Nanobody Replacements Against a Spirochaetales Anti-Sigma Factor Antagonist

The target, an anti-sigma factor antagonist from Spirochaetales: MELKIRKQGEIYIIDVSGDMDLYNTNQLKELFMKMLAKNIERFIINLENVSYIDSSGVGTLINIFSTVKQKNLKFYLANVHGTTKKVLELTKLMGFFPIAPSVEEALGAMQ

The starting nanobody binder, numbered sequentially along its chain: DVQLQASGGGSVQAGGSLRLSCVASQNIVSRYIWGWYRQVPGSQRERVALIVGSYIDYAGSVEGRFTISRDNAKNSIYLQMNNLKPEDSAVYYCRAFLRDDYWGQGTQVTVSS

The predicted pose of the binder on its target:
Amino acid sequence: MELKIRKQGEIYIIDVSGDMDLYNTNQLKELFMKMLAKNIERFIINLENVSYIDSSGVGTLINIFSTVKQKNLKFYLANVHGTTKKVLELTKLMGFFPIAPSVEEALGAMQ
Amino acid sequence: DVQLQASGGGSVQAGGSLRLSCVASQNIVSRYIWGWYRQVPGSQRERVALIVGSYIDYAGSVEGRFTISRDNAKNSIYLQMNNLKPEDSAVYYCRAFLRDDYWGQGTQVTVSS
Repeated sequence: MELKIRKQGEIYIIDVSGDMDLYNTNQLKELFMKMLAKNIERFIINLENVSYIDSSGVGTLINIFSTVKQKNLKFYLANVHGTTKKVLELTKLMGFFPIAPSVEEALGAMQ
Repeated sequence: DVQLQASGGGSVQAGGSLRLSCVASQNIVSRYIWGWYRQVPGSQRERVALIVGSYIDYAGSVEGRFTISRDNAKNSIYLQMNNLKPEDSAVYYCRAFLRDDYWGQGTQVTVSS
């Protein structure tokens, strides 16, 4: 898993690349917690380059968004596709997350 | 090539408890999403419990009474069912899915008043 942070105004974009699985998904959670500690309040998680995800990867996304809701912060998933999309459809969790088709659309929704 | 073996069903009186087990033939418990589903004749299967990583969800009709859990070392998923009601009578199926979708053969639960 590789993580890259981008900033557009006050909105922070986390680009996730590679596998999101039980061995590495903690990297994303730890990064998110550090960003919260720096009073960052607007997040986009970009899944465009995620090639594989397991139940721990999906569970981490759920955990992050639950924390965002609890703190009344702003959040989007962008570029939900492949296995991630299939799992969210089968679990009926597509409506649980704020989802945009692209980072640009997520940025627009958060303005 | 993965088989799920469901067991632990039976007959109990209302207010009773049962524990369902689902054993996978391969070590997939930690990576797959797991659910328990139930079906009465003439109806579609309904989801009663879901586990995704550390996230757990229950149908409203069973929340507070049923508990899903897993044991990675035993390749097993469980459904503890307490305070059973006649409307809980159904065939219960375990499901494991990620890219592939596997179902157990079902185990009958019958709750009498």

All structures here are modeled, and every verdict on binding is a prediction drawn from the modeled interface, not a measurement.

1. The starting nanobody is the first baseline, the design a mutant is compared with. Its Tyr55, in CDR2, packs on the target's Ile62. What does Tyr55→Trp do? Result: The mutant is more likely to bind, by the model, and becomes the baseline. Trp55 keeps the contact with Ile62 and also reaches the target's Leu93, so the larger ring probably helps by covering more hydrophobic surface. Contacts around the target's Ser55 shift too. The binder's Gly53 gains a hydrogen bond to it, Ser30 and Arg31 each lose one, and Val52 stops packing on it.

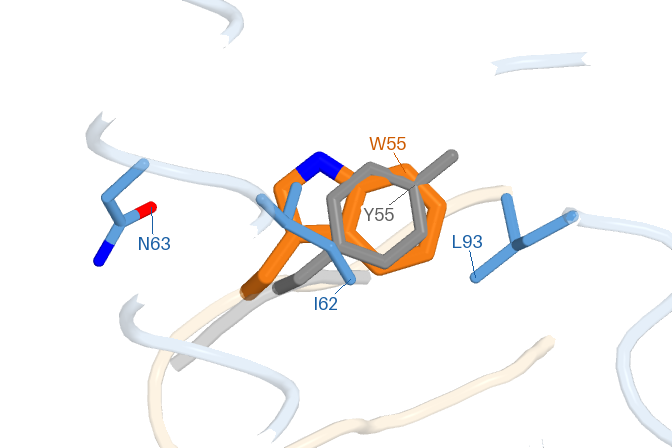
Tyr55→Trp beside the target's Ile62, Asn63 and Leu93, with the old side chain in gray, the new one in orange and target residues in blue. Dashes in these pictures mark polar contacts in a single prediction; the text follows the consensus of the predictions, so the two can differ.

2. The binder's Tyr32, in CDR1, hydrogen-bonds through its backbone to the target's Ser55. How does Tyr32→Gln fare? Result: Predicted binding is far weaker, and the model cannot place the mutant on the target with confidence. Glutamine has the same backbone atoms, so the contact alone does not explain this. The aromatic ring may help hold CDR1 in a shape that presents its backbone to Ser55. Tyr32 stays.

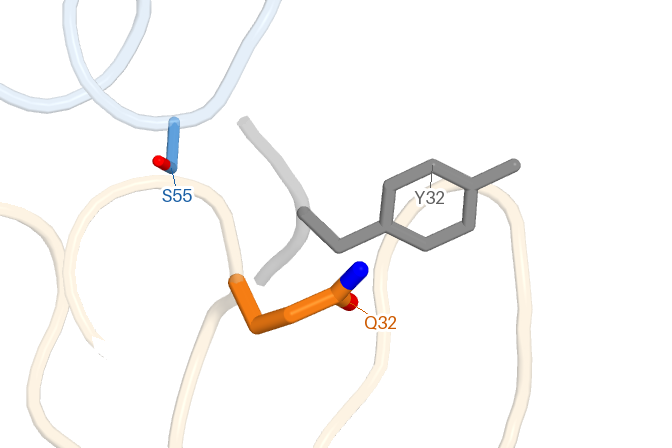
Tyr32→Gln with the target's Ser55.

3. Arg31, in the binder's CDR1, forms salt bridges with the target's Asp21 and Asp54, packs on Leu22 and Asp54, and shares a backbone-to-backbone hydrogen bond with Ser55. What follows from Arg31→Glu? Result: The replacement is predicted to be strongly deleterious, and no reliable binding arrangement emerges. Glutamate would put a negative charge beside two aspartates, probably turning attraction into repulsion. The baseline keeps its arginine.

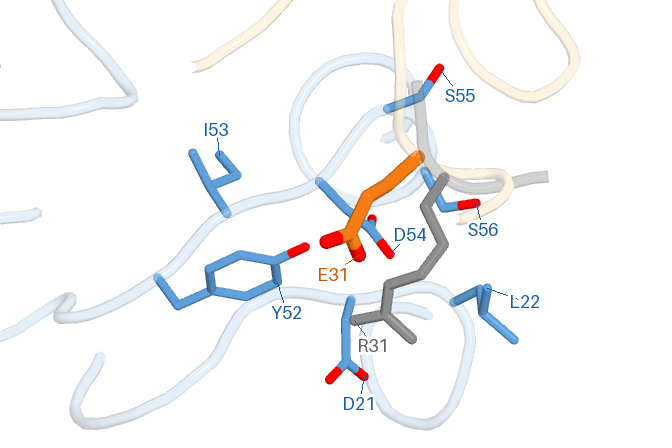
Arg31→Glu overlaid on the baseline's pose, with target residues including Asp21, Leu22, Asp54 and Ser55.

4. At the base of CDR3, the binder's Arg95 only grazes the target's Leu90. What is the effect of Arg95→Leu? Result: By the model, this mutant is much less likely to bind, and its position on the target is uncertain. Pairing one leucine with another sounds reasonable, and so faint an original contact does not account for the drop. Arg95 may matter mainly within the nanobody, supporting the CDR3 loop, and it is retained.

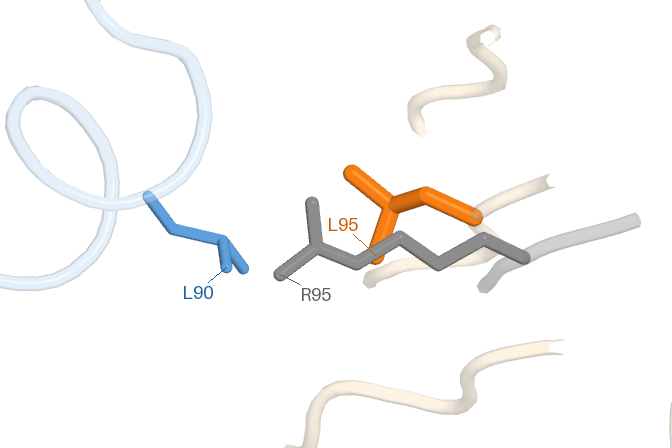
Arg95→Leu with the target's Leu90.

5. Leu50, in the binder's CDR2, packs against Thr91 on a target helix. How does its isomer compare, in Leu50→Ile? Result: Predicted binding is weaker, so Leu50 remains. Ile50 still packs on Thr91, and the contacts show no obvious loss. Isoleucine branches closer to the backbone than leucine does, which may make it a poorer fit in this space despite having the same size and hydrophobic character.

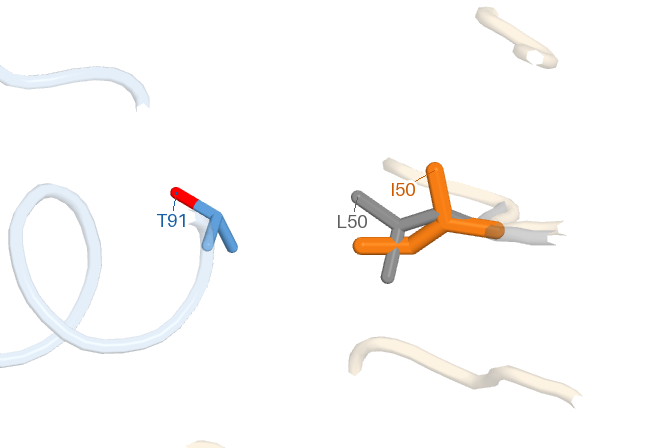
Leu50→Ile with the target's Thr91.

6. The binder's Arg31 pairs with the target's Asp21 and Asp54 while also packing on Leu22 and bonding to the backbone of Ser55. What happens with Arg31→Tyr? Result: The mutant is far less likely to bind, by the model, which finds no dependable placement for it. Tyrosine can pack and donate a hydrogen bond, but it cannot form salt bridges. Since both a neutral and an acidic replacement fare badly, the positive charge is probably what this acidic patch favors. Arg31 is kept.

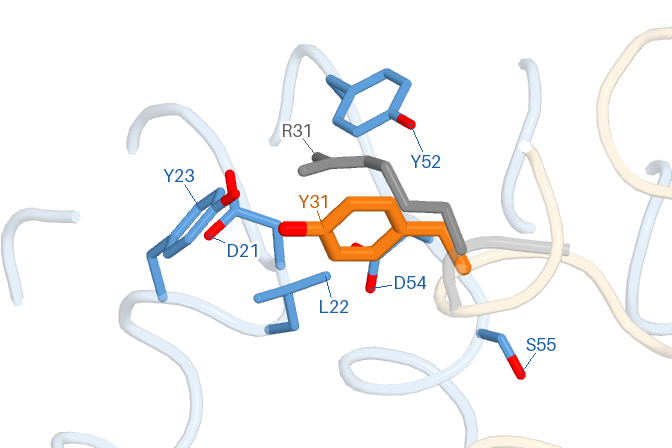
Arg31→Tyr overlaid on the baseline's pose, with target residues including Asp21, Leu22, Tyr23 and Asp54.

7. The binder's Asp101, in CDR3, has no consistent contact with the target. What comes of Asp101→Phe? Result: This replacement is predicted to be strongly deleterious and is dropped. Phe101 packs on the target's Leu90, while the binder's Ile33 loses its contact with the target's Val87. That small exchange hardly explains so large an effect. The ring may disturb CDR3, or the aspartate may help organize the loop. Either way, a new hydrophobic contact does not guarantee a better design.

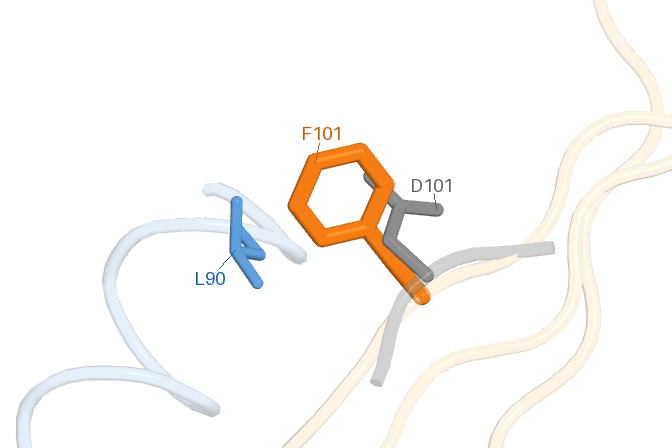
Asp101→Phe with the target's Leu90.

8. Ser30, in the binder's CDR1, lightly brushes the target's Leu22, Ser55 and Ser56. What does the model make of Ser30→Thr? Result: The replacement is predicted to be neutral, and the baseline is unchanged. Thr30 brushes the same residues just as lightly. Threonine keeps the hydroxyl and adds only a methyl group, probably too small a difference to matter at the edge of the interface.

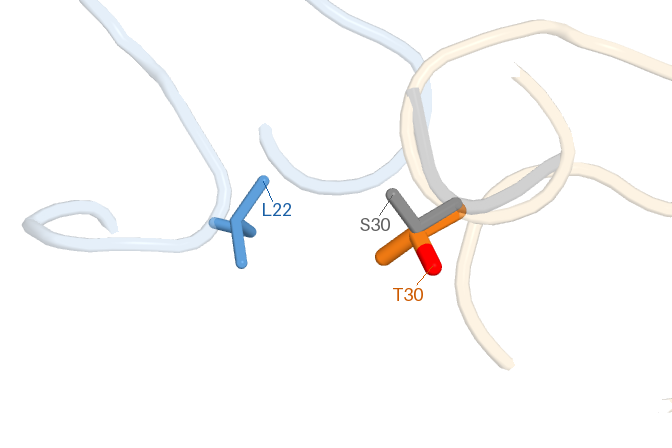
Ser30→Thr with the target's Leu22.

9. In CDR3, the binder's Phe97 packs on the target's Leu90 and Thr91. How does Phe97→Trp turn out? Result: Predicted binding is much weaker, with no trustworthy model of the complex, so the mutant is set aside. Tryptophan is still aromatic and largely hydrophobic, but its rigid double ring may be too bulky against this helix. The replacement residue that suits position 55 does not suit this position.

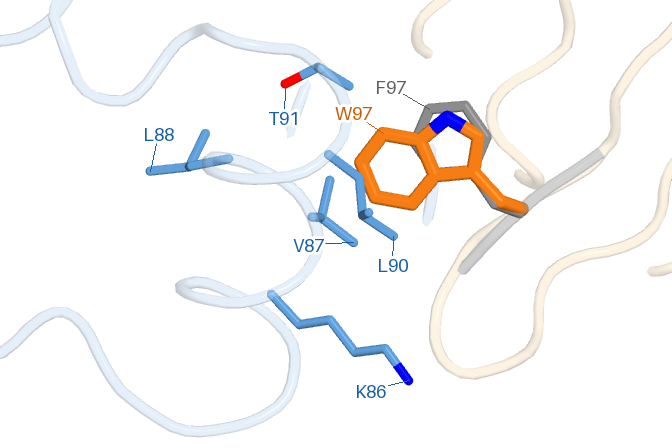
Phe97→Trp overlaid on the baseline's pose, with the target's Lys86, Val87, Leu88, Leu90 and Thr91.

10. The binder's Arg95 makes only glancing contact with the target's Leu90. What about a small polar side chain there, with Arg95→Thr? Result: The model rates this mutant far less likely to bind and cannot settle on how it sits. Again, the target contact offers little explanation. Leucine and threonine both lack arginine's length and charge, which fits the idea that Arg95 has a structural role in the nanobody. It stays in the baseline.

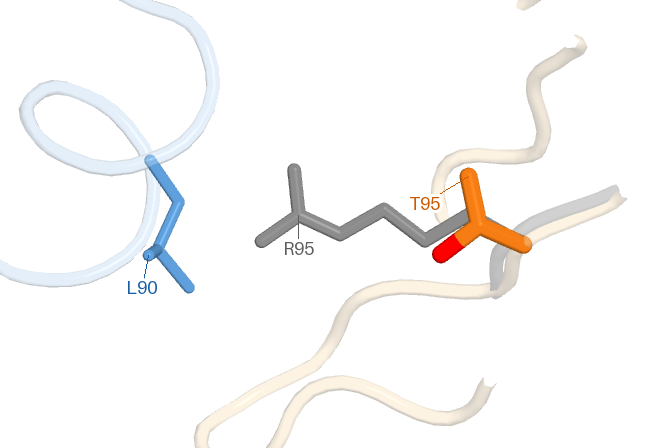
Arg95→Thr overlaid on the baseline's pose, with the target's Leu90.

11. Leu50 of the binder rests against the target's Thr91. What does a shorter side chain do, in Leu50→Val? Result: Valine is predicted to be strongly deleterious, leaving the binding arrangement in doubt. It branches near the backbone, as isoleucine does, and is also one carbon smaller. The order of leucine, then isoleucine, then valine suggests that both shape and reach matter here. Leu50 is retained.

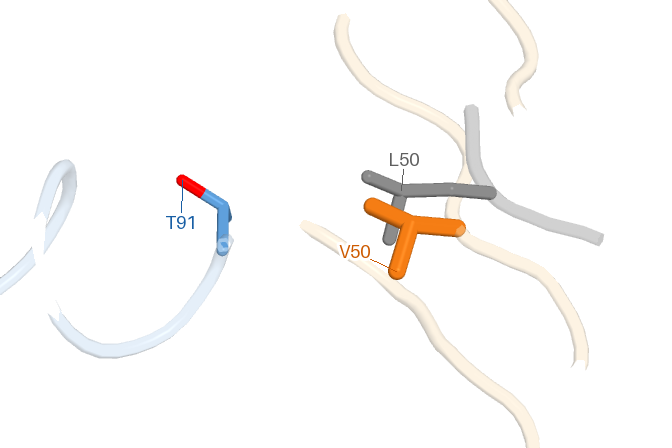
Leu50→Val with the target's Thr91.

12. The binder's Ser30 lies at the fringe of the target's Leu22, Ser55 and Ser56, making only faint contact. How does Ser30→Leu compare? Result: Predicted binding is stronger, and Leu30 joins Trp55 in the baseline. The new side chain still only skims the same residues, so the contacts do not explain the gain. Leucine is larger and more hydrophobic than serine or threonine, and might loosely shield Leu22 or favor a useful CDR1 shape.

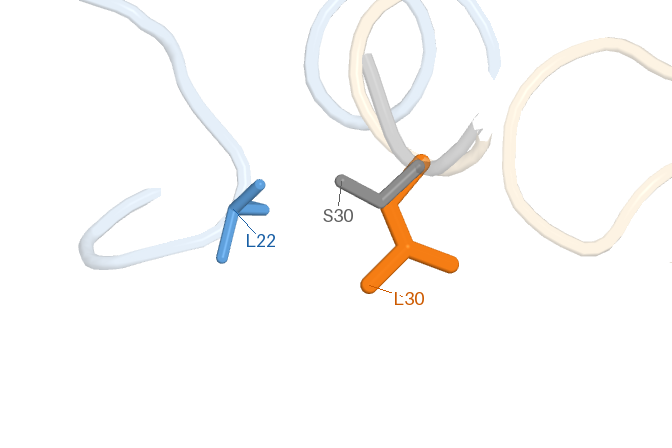
Ser30→Leu with the target's Leu22.

13. Asp57, in the binder's CDR2, makes no lasting contact with the target. What is the outcome of Asp57→Glu? Result: The mutant is about as likely to bind as the baseline, by the model, and is not carried forward. Glu57 has no lasting target contact either. Keeping the charge while lengthening the side chain by one carbon probably changes little that the target encounters.

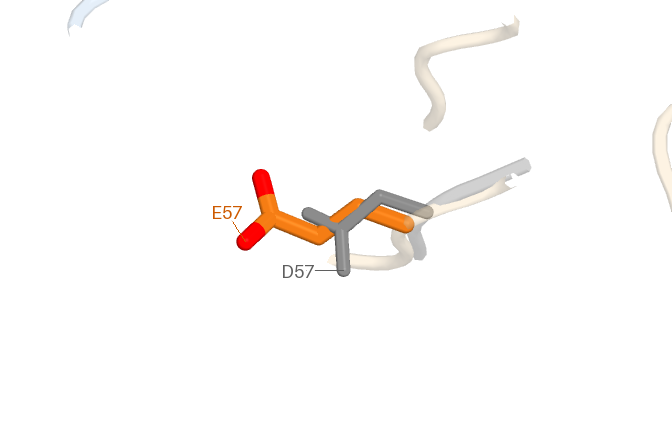
Asp57→Glu, with no target residue near enough to be drawn.

14. The ring of the binder's Phe97 lies against the target's Leu90 and Thr91. What happens with Phe97→Met? Result: The replacement is predicted to be beneficial, and Met97 enters the baseline alongside Leu30 and Trp55. Methionine keeps both contacts. In addition, the binder's Ile33 now packs on the target's Val58, and its Asp101 on the target's Leu90. A slim, flexible hydrophobic chain may let the neighboring residues settle closer, which would also fit the poor showing of bulky tryptophan here.

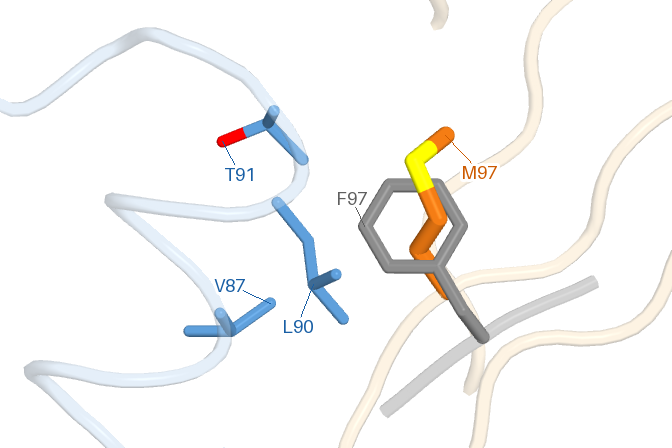
Phe97→Met with the target's Val87, Leu90 and Thr91.

15. The binder's Ser54, in CDR2, is only just in contact with the target's Asn63. How does Ser54→Thr fare? Result: Predicted binding is essentially unchanged, and the baseline keeps Ser54. Threonine makes the same marginal contact with Asn63. Both side chains are small and carry a hydroxyl, and the extra methyl group apparently finds little to pack against or collide with.

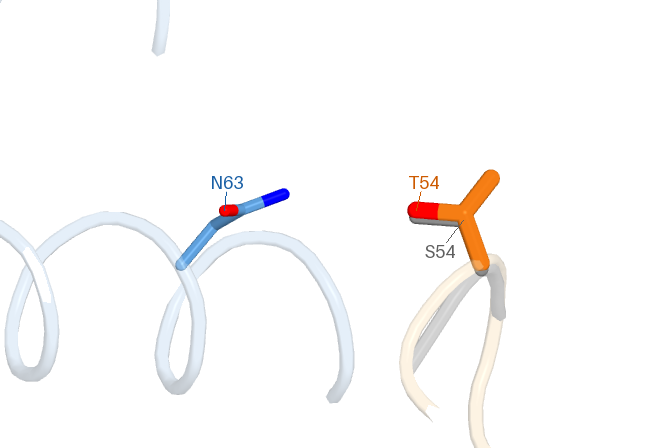
Ser54→Thr with the target's Asn63.

16. Gly53, in the binder's CDR2, uses its backbone to hydrogen-bond with the target's Ser55, including a bond to that residue's own backbone. What does adding a side chain do, in Gly53→Leu? Result: The mutant is less likely to bind, by the model, so Gly53 stays. Leu53 packs on the target's Ser56 and Gly59 and keeps a hydrogen bond to Ser55, but the backbone-to-backbone bond disappears. The binder's Tyr32 also loses its bond to Ser55, and Arg31 loses both its salt bridge with the target's Asp21 and its packing on Tyr23. Glycine probably allows a close approach to the helix that leucine obstructs, with effects that spread to CDR1.

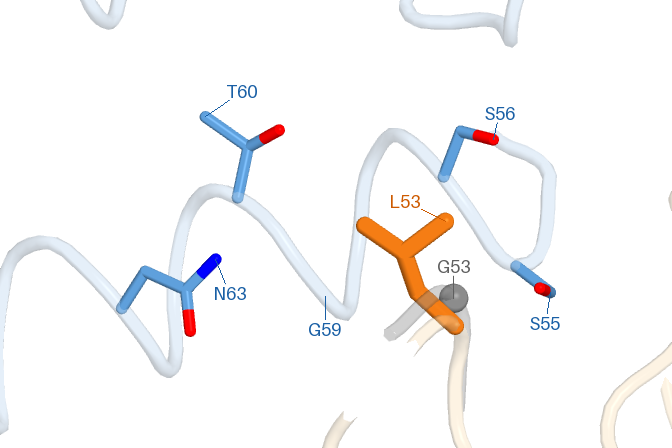
Gly53→Leu with the target's Ser55, Ser56, Gly59, Thr60 and Asn63.

The best design overall carries Ser30→Leu, Tyr55→Trp and Phe97→Met. Its predicted binding is far stronger than that of the starting nanobody, and its interface is modeled with confidence.

Its sequence: DVQLQASGGGSVQAGGSLRLSCVASQNIVLRYIWGWYRQVPGSQRERVALIVGSWIDYAGSVEGRFTISRDNAKNSIYLQMNNLKPEDSAVYYCRAMLRDDYWGQGTQVTVSS

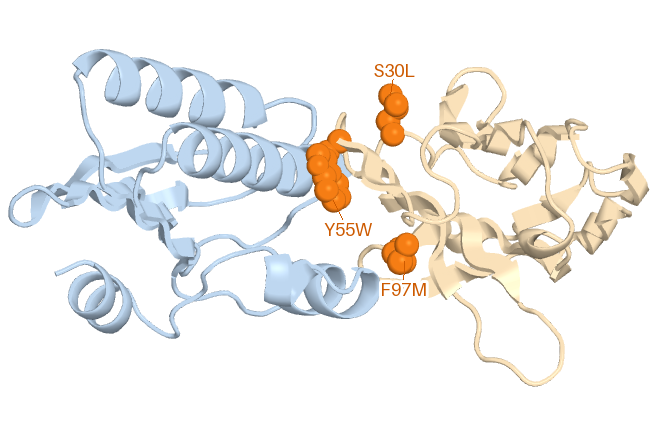
The final complex, with the target in pale blue, the binder in pale orange and the side chains that differ from the start as orange spheres.

What does this target want from a binder? At its polar patch, the predictions favor arginine at binder position 31, pairing with the target's Asp21 and Asp54. They also favor close backbone hydrogen bonding from binder positions 31, 32 and 53 to the target's Ser55, with tyrosine kept at 32 and glycine at 53.

On the target's helices, the predictions favor hydrophobic side chains matched to the available space: broad tryptophan at binder position 55 against Ile62 and Leu93, flexible methionine at 97 against Leu90 and Thr91, and leucine at 50, near Thr91. Leucine is also preferred at 30, for reasons the contacts leave open. The binder's Ile33, Arg47, Val52, Leu98 and Arg99 contribute to the modeled interface too, but are not varied here. Conservative replacements at 54 and 57 make little predicted difference.

The predictions argue against removing the positive charge at binder position 31, putting glutamine at 32, using isoleucine or valine at 50, and adding bulk at 53, 97 or 101. They also favor leaving Arg95 in place, even though it has so little contact with the target.